Biochemist: The target is the AlpA family phage regulatory protein from Alkanindiges illinoisensis: MQHNTLPSGANIRFMRLPEVLARYPVSRSSWWRGIKAGQYPKPYKLSANVTAWLESDIESFLQSLANQQGAGHE

The starting nanobody, numbered sequentially, is: EVQLQASGGGFVQPGGSLRLSCAASGSTSSISLMGWFRQAPGKEREFVSAIRWRGDDSSYYADSVKGRFTISRDNSKNTVYLQMNSLRAEDTATYYCAPMYRTTSPDAPLYWGQGTQVTVSS

Structural biologist: All structures and binding effects here are computed by a model rather than measured.

Biochemist: The first step makes S32->D in the binder's CDR1 and R52->K in CDR2. What happens?

Structural biologist: Predicted affinity is about the same, so the starting design remains the running best. D32 still rests against the target's Y44 but lacks serine's hydrogen bond to it, which suggests that bond matters little. Either residue at 52 only grazes the target's I12.

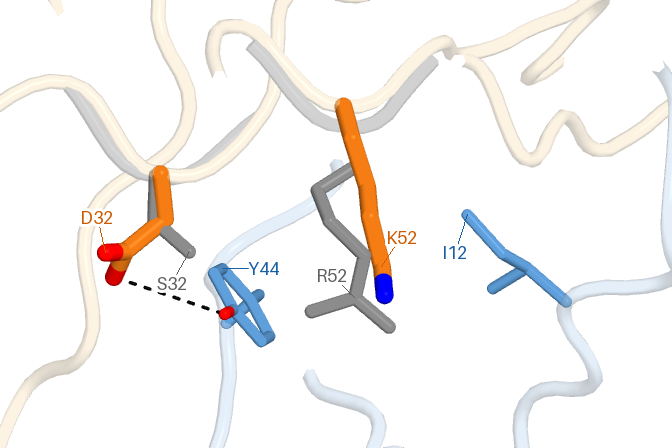
S32->D and R52->K near the target's I12 and Y44, with old side chains gray, new ones orange and target residues blue. Throughout, dashed lines are the polar contacts of just the one model drawn; the text counts only contacts that most of the models share.

Biochemist: What about T104->V and L110->D, both in CDR3?

Structural biologist: A large predicted loss, with no reliable pose. T104 normally lies against the target's I35, K36 and K42, and L110 against its K45, S47 and A48. Aspartate may be too short and polar to replace leucine, but the pair doesn't separate the two effects.

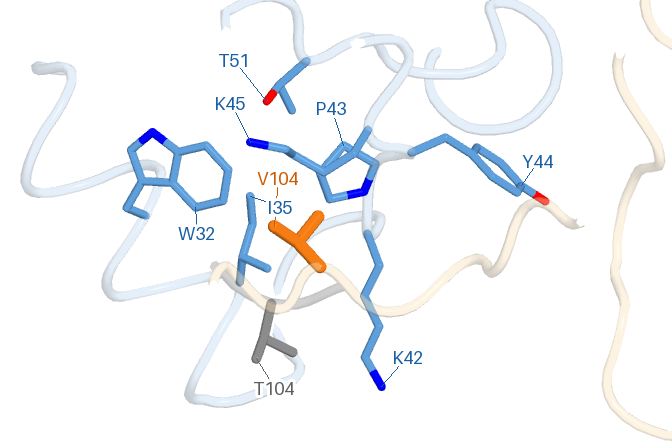
T104->V laid onto the earlier design's pose, with target residues including I35, K42 and P43.

Biochemist: And M100->L with Y101->S, also in CDR3?

Structural biologist: Predicted binding is essentially unchanged, and neither is kept. L100 retains methionine's contact with the target's Y44 and adds L46. Y101 was only skimming the target, while S101 makes a backbone hydrogen bond with its K45. Here, extra contacts bring no evident benefit.

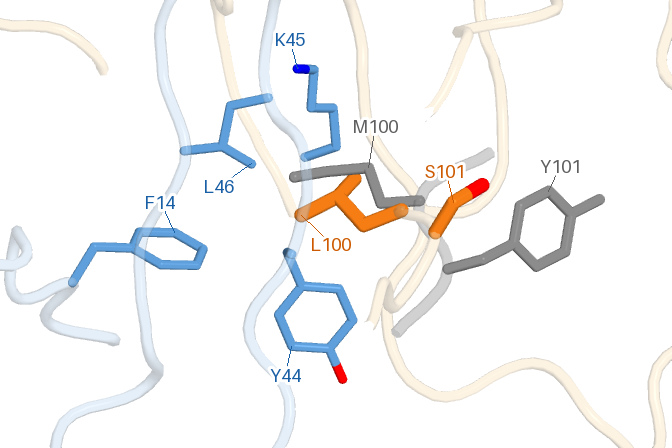
M100->L and Y101->S beside the target's F14, Y44, K45 and L46.

Biochemist: How do S32->R, L33->I and T104->G fare?

Structural biologist: That variant is predicted to bind far worse, and the model can't place it confidently. L33 ordinarily sits against the target's aromatic F14 and Y44, where isoleucine's earlier branch might fit poorly. Glycine removes the side chain at 104, and arginine adds bulk by Y44. Any of these could contribute.

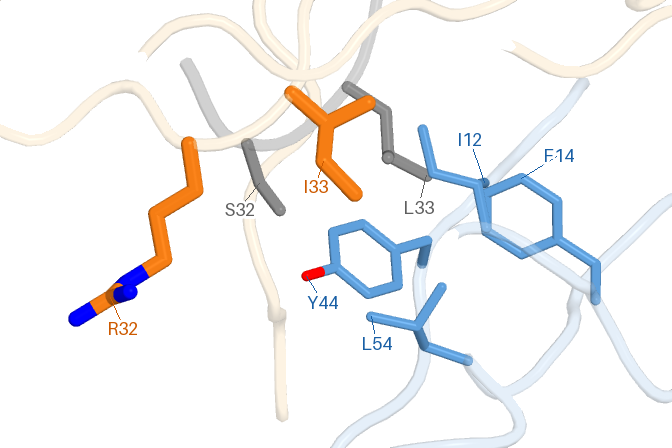
L33->I and S32->R with the target's I12, F14, Y44 and L54.

Biochemist: Next come D57->T and S58->V in CDR2, with T104->L.

Structural biologist: Predicted affinity is much lower, again without a dependable pose. In the running best, the binder's D57 just brushes the target's P7, and S58 lies against its I12. Larger side chains at 58 or 104 may crowd the interface, though that is only an inference.

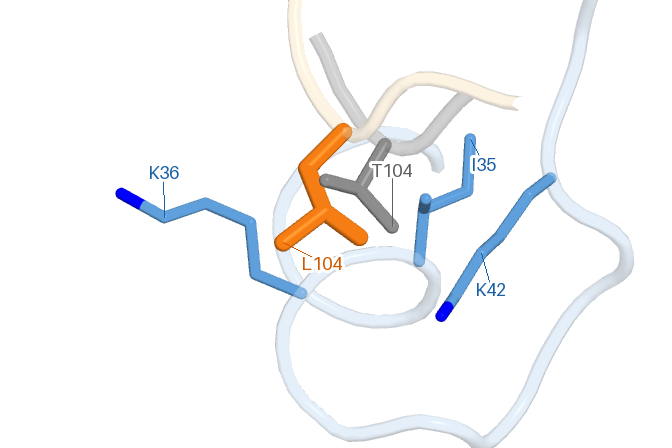
T104->L beside the target's I35, K36 and K42.

Biochemist: What if T104->V comes with S105->T and P109->A?

Structural biologist: It's a predicted loss. V104 meets the same target residues as threonine, T105 still only grazes the target's W32, and 109 has no lasting contact either way. The contacts don't explain this one, though removing a proline could loosen CDR3.

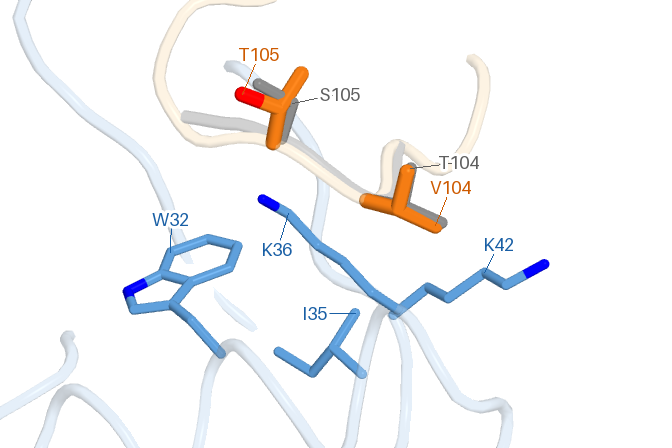
T104->V and S105->T near the target's W32, I35, K36 and K42.

Biochemist: Now D57->Y together with L110->M?

Structural biologist: The pair gives a predicted gain and becomes the running best. M110 keeps the target's K45 and S47 and trades A48 for L46, so its flexible, nonpolar chain may fit that strand better. Y57 has no consistent contact, while the binder's R52 gains a hydrogen bond to the target's S56. Neither mutation can take sole credit.

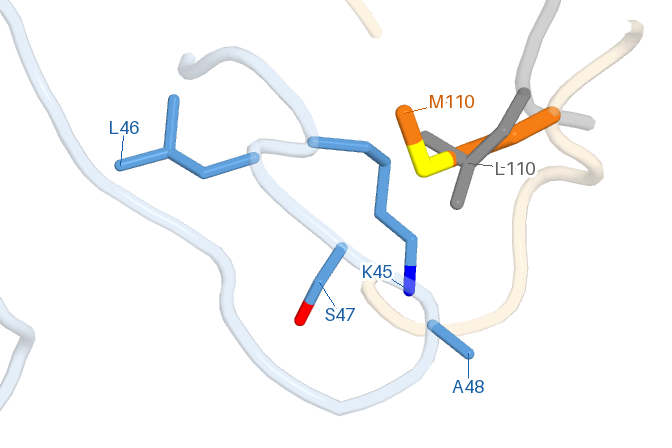
L110->M alongside the target's K45, L46, S47 and A48.

Biochemist: From there, what do T103->G and M110->L do?

Structural biologist: They lower predicted affinity. G103 preserves the backbone hydrogen bond to the target's P43 but loses threonine's packing against it, and L110 holds only S47. The binder's R102 and T104 shed contacts too, perhaps because the loop is less well seated.

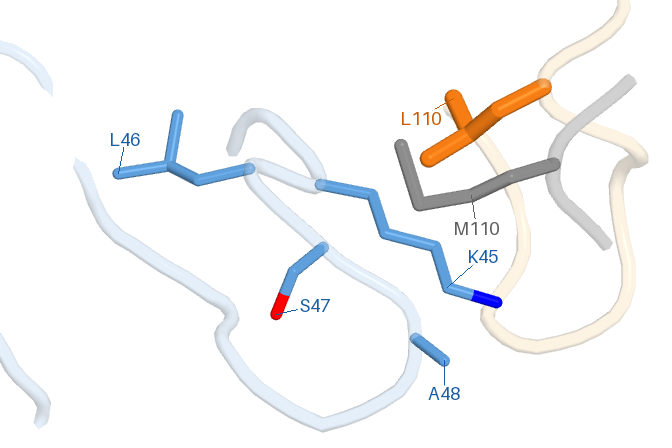
M110->L with the target's K45, L46, S47 and A48.

Biochemist: How about the binder's D56->S, Y101->P and P106->R?

Structural biologist: This design is predicted to bind worse. Position 56 stays out of contact. R106 keeps proline's packing on the target's W32 and backbone bond to K45, and P101 adds another backbone bond to K45. However, the binder's S32 and R102 each lose an interaction with the target's Y44, and M110 loses L46, so reshaping the loop may disturb its neighbours.

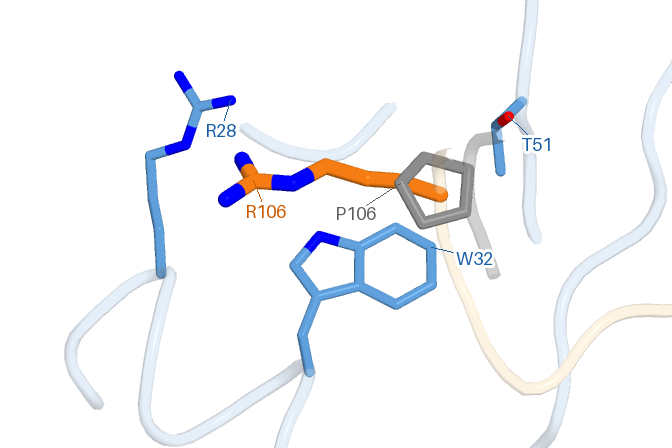
P106->R near the target's R28, W32 and T51.

Biochemist: And S32->L plus T104->E?

Structural biologist: Predicted affinity falls. E104 forms a salt bridge with the target's K42 but gives up I35, and an exposed charge pair may not repay that lost nonpolar contact. L32 still touches the target's Y44, although neither it nor the binder's R102 now hydrogen-bonds there.

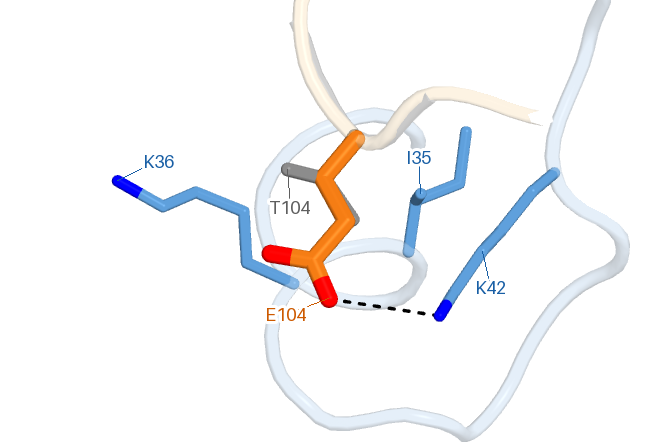
T104->E beside the target's I35, K36 and K42.

Biochemist: What comes of S32->P and L33->P?

Structural biologist: A large predicted loss. The pose shifts, and neither proline stays in contact, so CDR1 loses its hold on the target's F14 and Y44. The framework's F47 also leaves the target's L46, though F37 picks it up. Consecutive prolines probably distort the loop as well as removing leucine's reach.

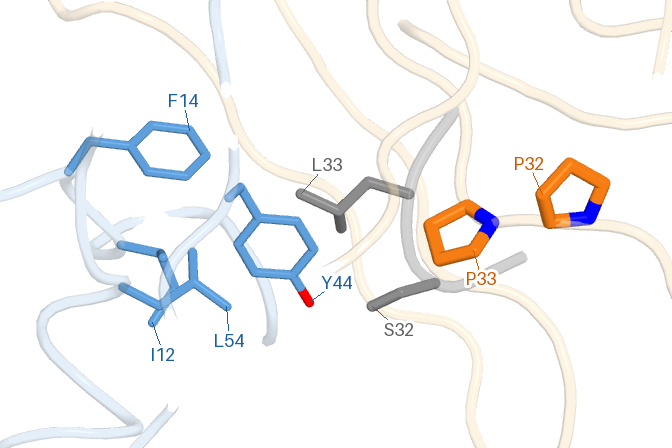
L33->P and S32->P with the target's I12, F14, Y44 and L54.

Biochemist: Then S59->H, R102->V and S105->W?

Structural biologist: Binding is predicted to be far worse, and no convincing pose emerges. S59 normally pairs its backbone with the target's A10 and I12. R102 lies on the target's K42 and Y44 and forms a salt bridge with its D57, while S105 sits at the margin by its W32. With all three changed, the cause is unresolved.

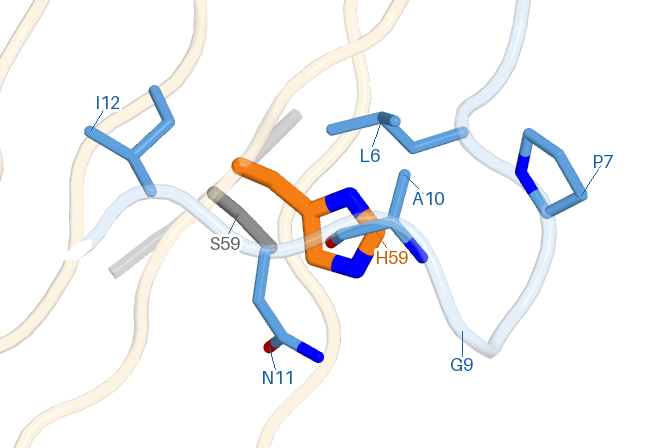
S59->H near the target's P7, G9, A10, N11 and I12.

Biochemist: What about S105->L and A108->E in CDR3?

Structural biologist: Those bring a predicted loss. Both positions were only brushing the target; now L105 loses contact, and E108 forms no salt bridge with the target's nearby K45. The binder's T103, P106 and M110 lose packing on P43, W32 and K45 respectively, suggesting that peripheral residues help position the loop.

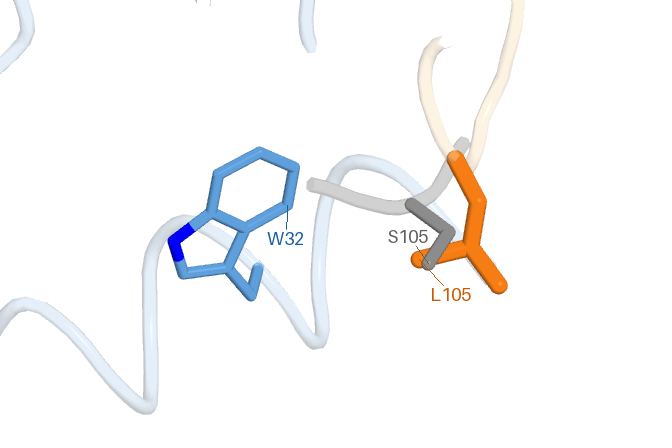
S105->L beside the target's W32.

Biochemist: Next are S30->G and S32->G in CDR1, with T104->V.

Structural biologist: Predicted affinity is higher, and all three enter the running best. Position 30 remains out of contact, and G32 gives up the hydrogen bond to the target's Y44, now scarcely touching it. V104 keeps the target's I35, K36 and K42. Replacing a hydroxyl with a methyl may suit isoleucine and the lysines' hydrocarbon stems, or the glycines may relax CDR1. Since V104 also appeared in two predicted losses, its own effect is uncertain.

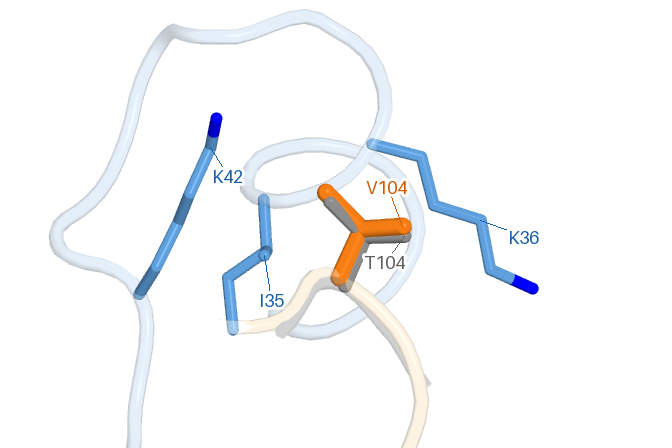
T104->V against the target's I35, K36 and K42.

Biochemist: How does that design respond to L33->F and S58->D?

Structural biologist: It's predicted to bind worse. F33 keeps the target's Y44 but swaps F14 for L54. D58 keeps the target's I12 but loses A10, and the neighbouring S59 loses both backbone hydrogen bonds. That broken pairing is a plausible cause, though either mutation could be responsible.

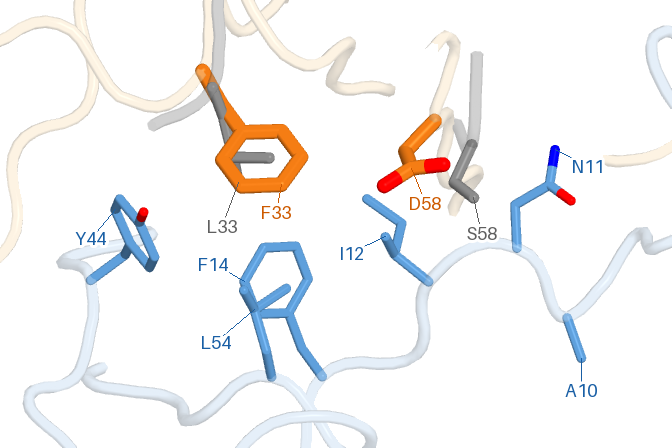
L33->F and S58->D with target residues including A10, I12, F14 and Y44.

Biochemist: And S29->F in CDR1 with R102->P in CDR3?

Structural biologist: A predicted gain, so both join the running best. P102 still lies against the target's K42 and Y44, but without arginine's hydrogen bond to Y44 or salt bridge to the target's D57. Those bonds appear dispensable here, and proline may hold the loop in a useful shape. F29 makes no lasting target contact, but could contribute indirectly.

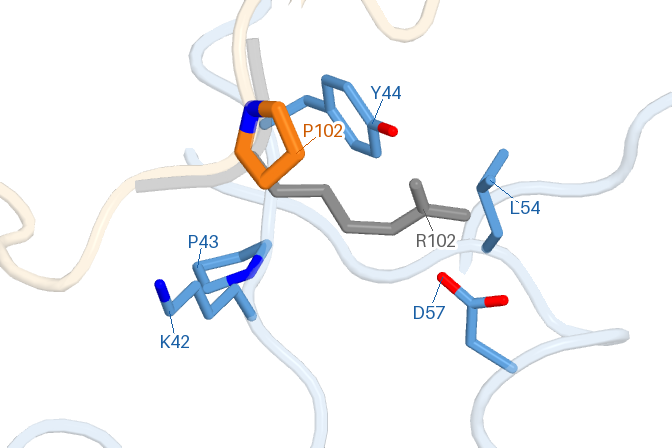
R102->P near the target's K42, P43, Y44, L54 and D57.

Biochemist: What do S59->W and P106->L give?

Structural biologist: Lower predicted affinity. W59 keeps both backbone bonds, adds packing on the target's G9 and A10, and hydrogen-bonds to its N11. L106 retains the target's W32 and K45 and also reaches T51. The added contacts don't account for a loss; giving up proline's rigidity is one possibility.

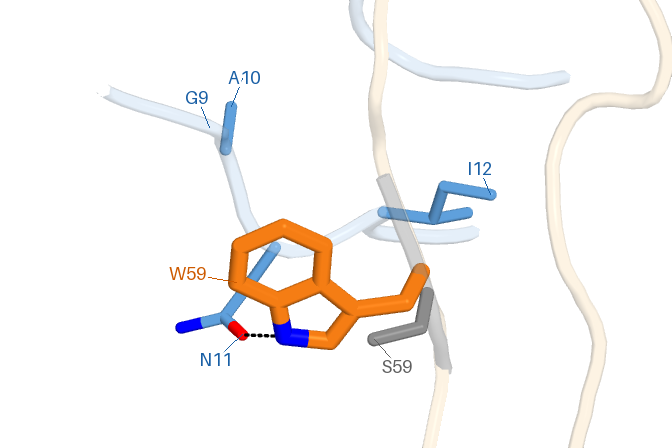
S59->W beside the target's G9, A10, N11 and I12.

Biochemist: Now G32->E, S58->K and Y101->A?

Structural biologist: Predicted affinity drops sharply, and the pose moves. E32 gains packing on the target's Y44, and A101 stays marginal. But K58 leaves the target's A10 and I12, S59 loses its backbone bonds to them, and L33 slips off the target's F14. As with aspartate, a charge at 58 coincides with broken backbone pairing.

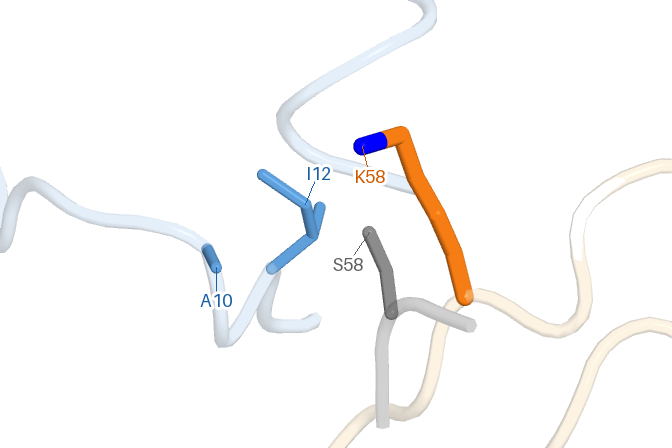
S58->K with the target's A10 and I12.

Biochemist: What about Y101->S and P106->D?

Structural biologist: That's a large predicted loss. S101, like tyrosine, only skims the target's P43 and Y44. D106 keeps the target's W32 and K45 and adds hydrogen bonds to T51, while the binder's S58 loses A10. Serine at 101 was tolerated earlier alongside L100, so suspicion falls on aspartate, which replaces a rigid nonpolar ring with a charge against tryptophan.

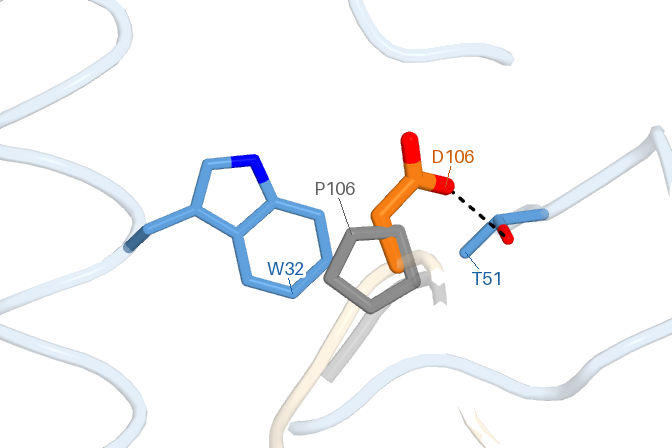
P106->D beside the target's W32 and T51.

Biochemist: Which design comes out best overall?

Structural biologist: The one carrying S29->F, S30->G, S32->G, D57->Y, R102->P, T104->V and L110->M. It is predicted to bind far better than the start, with a confidently modelled interface: EVQLQASGGGFVQPGGSLRLSCAASGSTFGIGLMGWFRQAPGKEREFVSAIRWRGDYSSYYADSVKGRFTISRDNSKNTVYLQMNSLRAEDTATYYCAPMYPTVSPDAPMYWGQGTQVTVSS

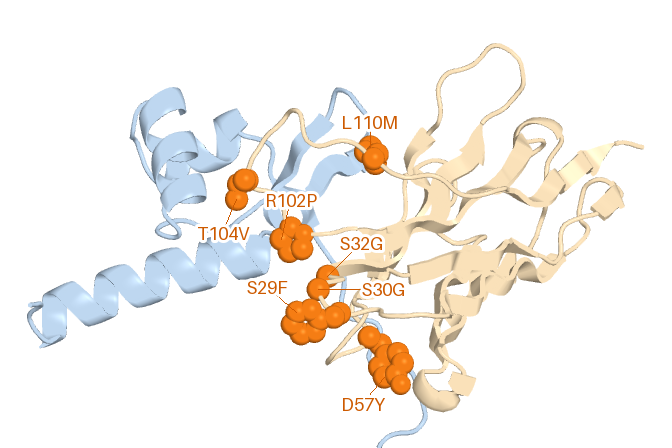
The final complex, with the target pale blue, the binder pale orange and side chains that differ from the start as orange spheres.

Biochemist: So what does this target want from a binder?

Structural biologist: The predictions favor nonpolar packing supported by backbone hydrogen bonds. The binder's L33, F47, Y60 and M100 cover the hydrophobic surface formed by the target's I12, F14, Y44 and L46. In CDR2, Y57 rests on the target's P7, and small, uncharged S58 lies beside S59, whose backbone pairs with the target's A10 and I12.

In CDR3, they favor compact residues: proline at 102 against the target's K42 and Y44, threonine at 103 bonded through its backbone to P43, and valine or threonine at 104 against I35, K36 and K42. Proline at 106 lies against the target's W32, and flexible methionine at 110 follows its K45 to S47.

They argue against charges at binder positions 58, 104, 106 and 110, paired prolines in CDR1, bulk at 59 or 105, and replacing L33 or P106. Because mutations came in groups, these preferences are inferences. Keeping the existing packing and backbone pairing appears to matter more for predicted affinity than adding side-chain hydrogen bonds or salt bridges.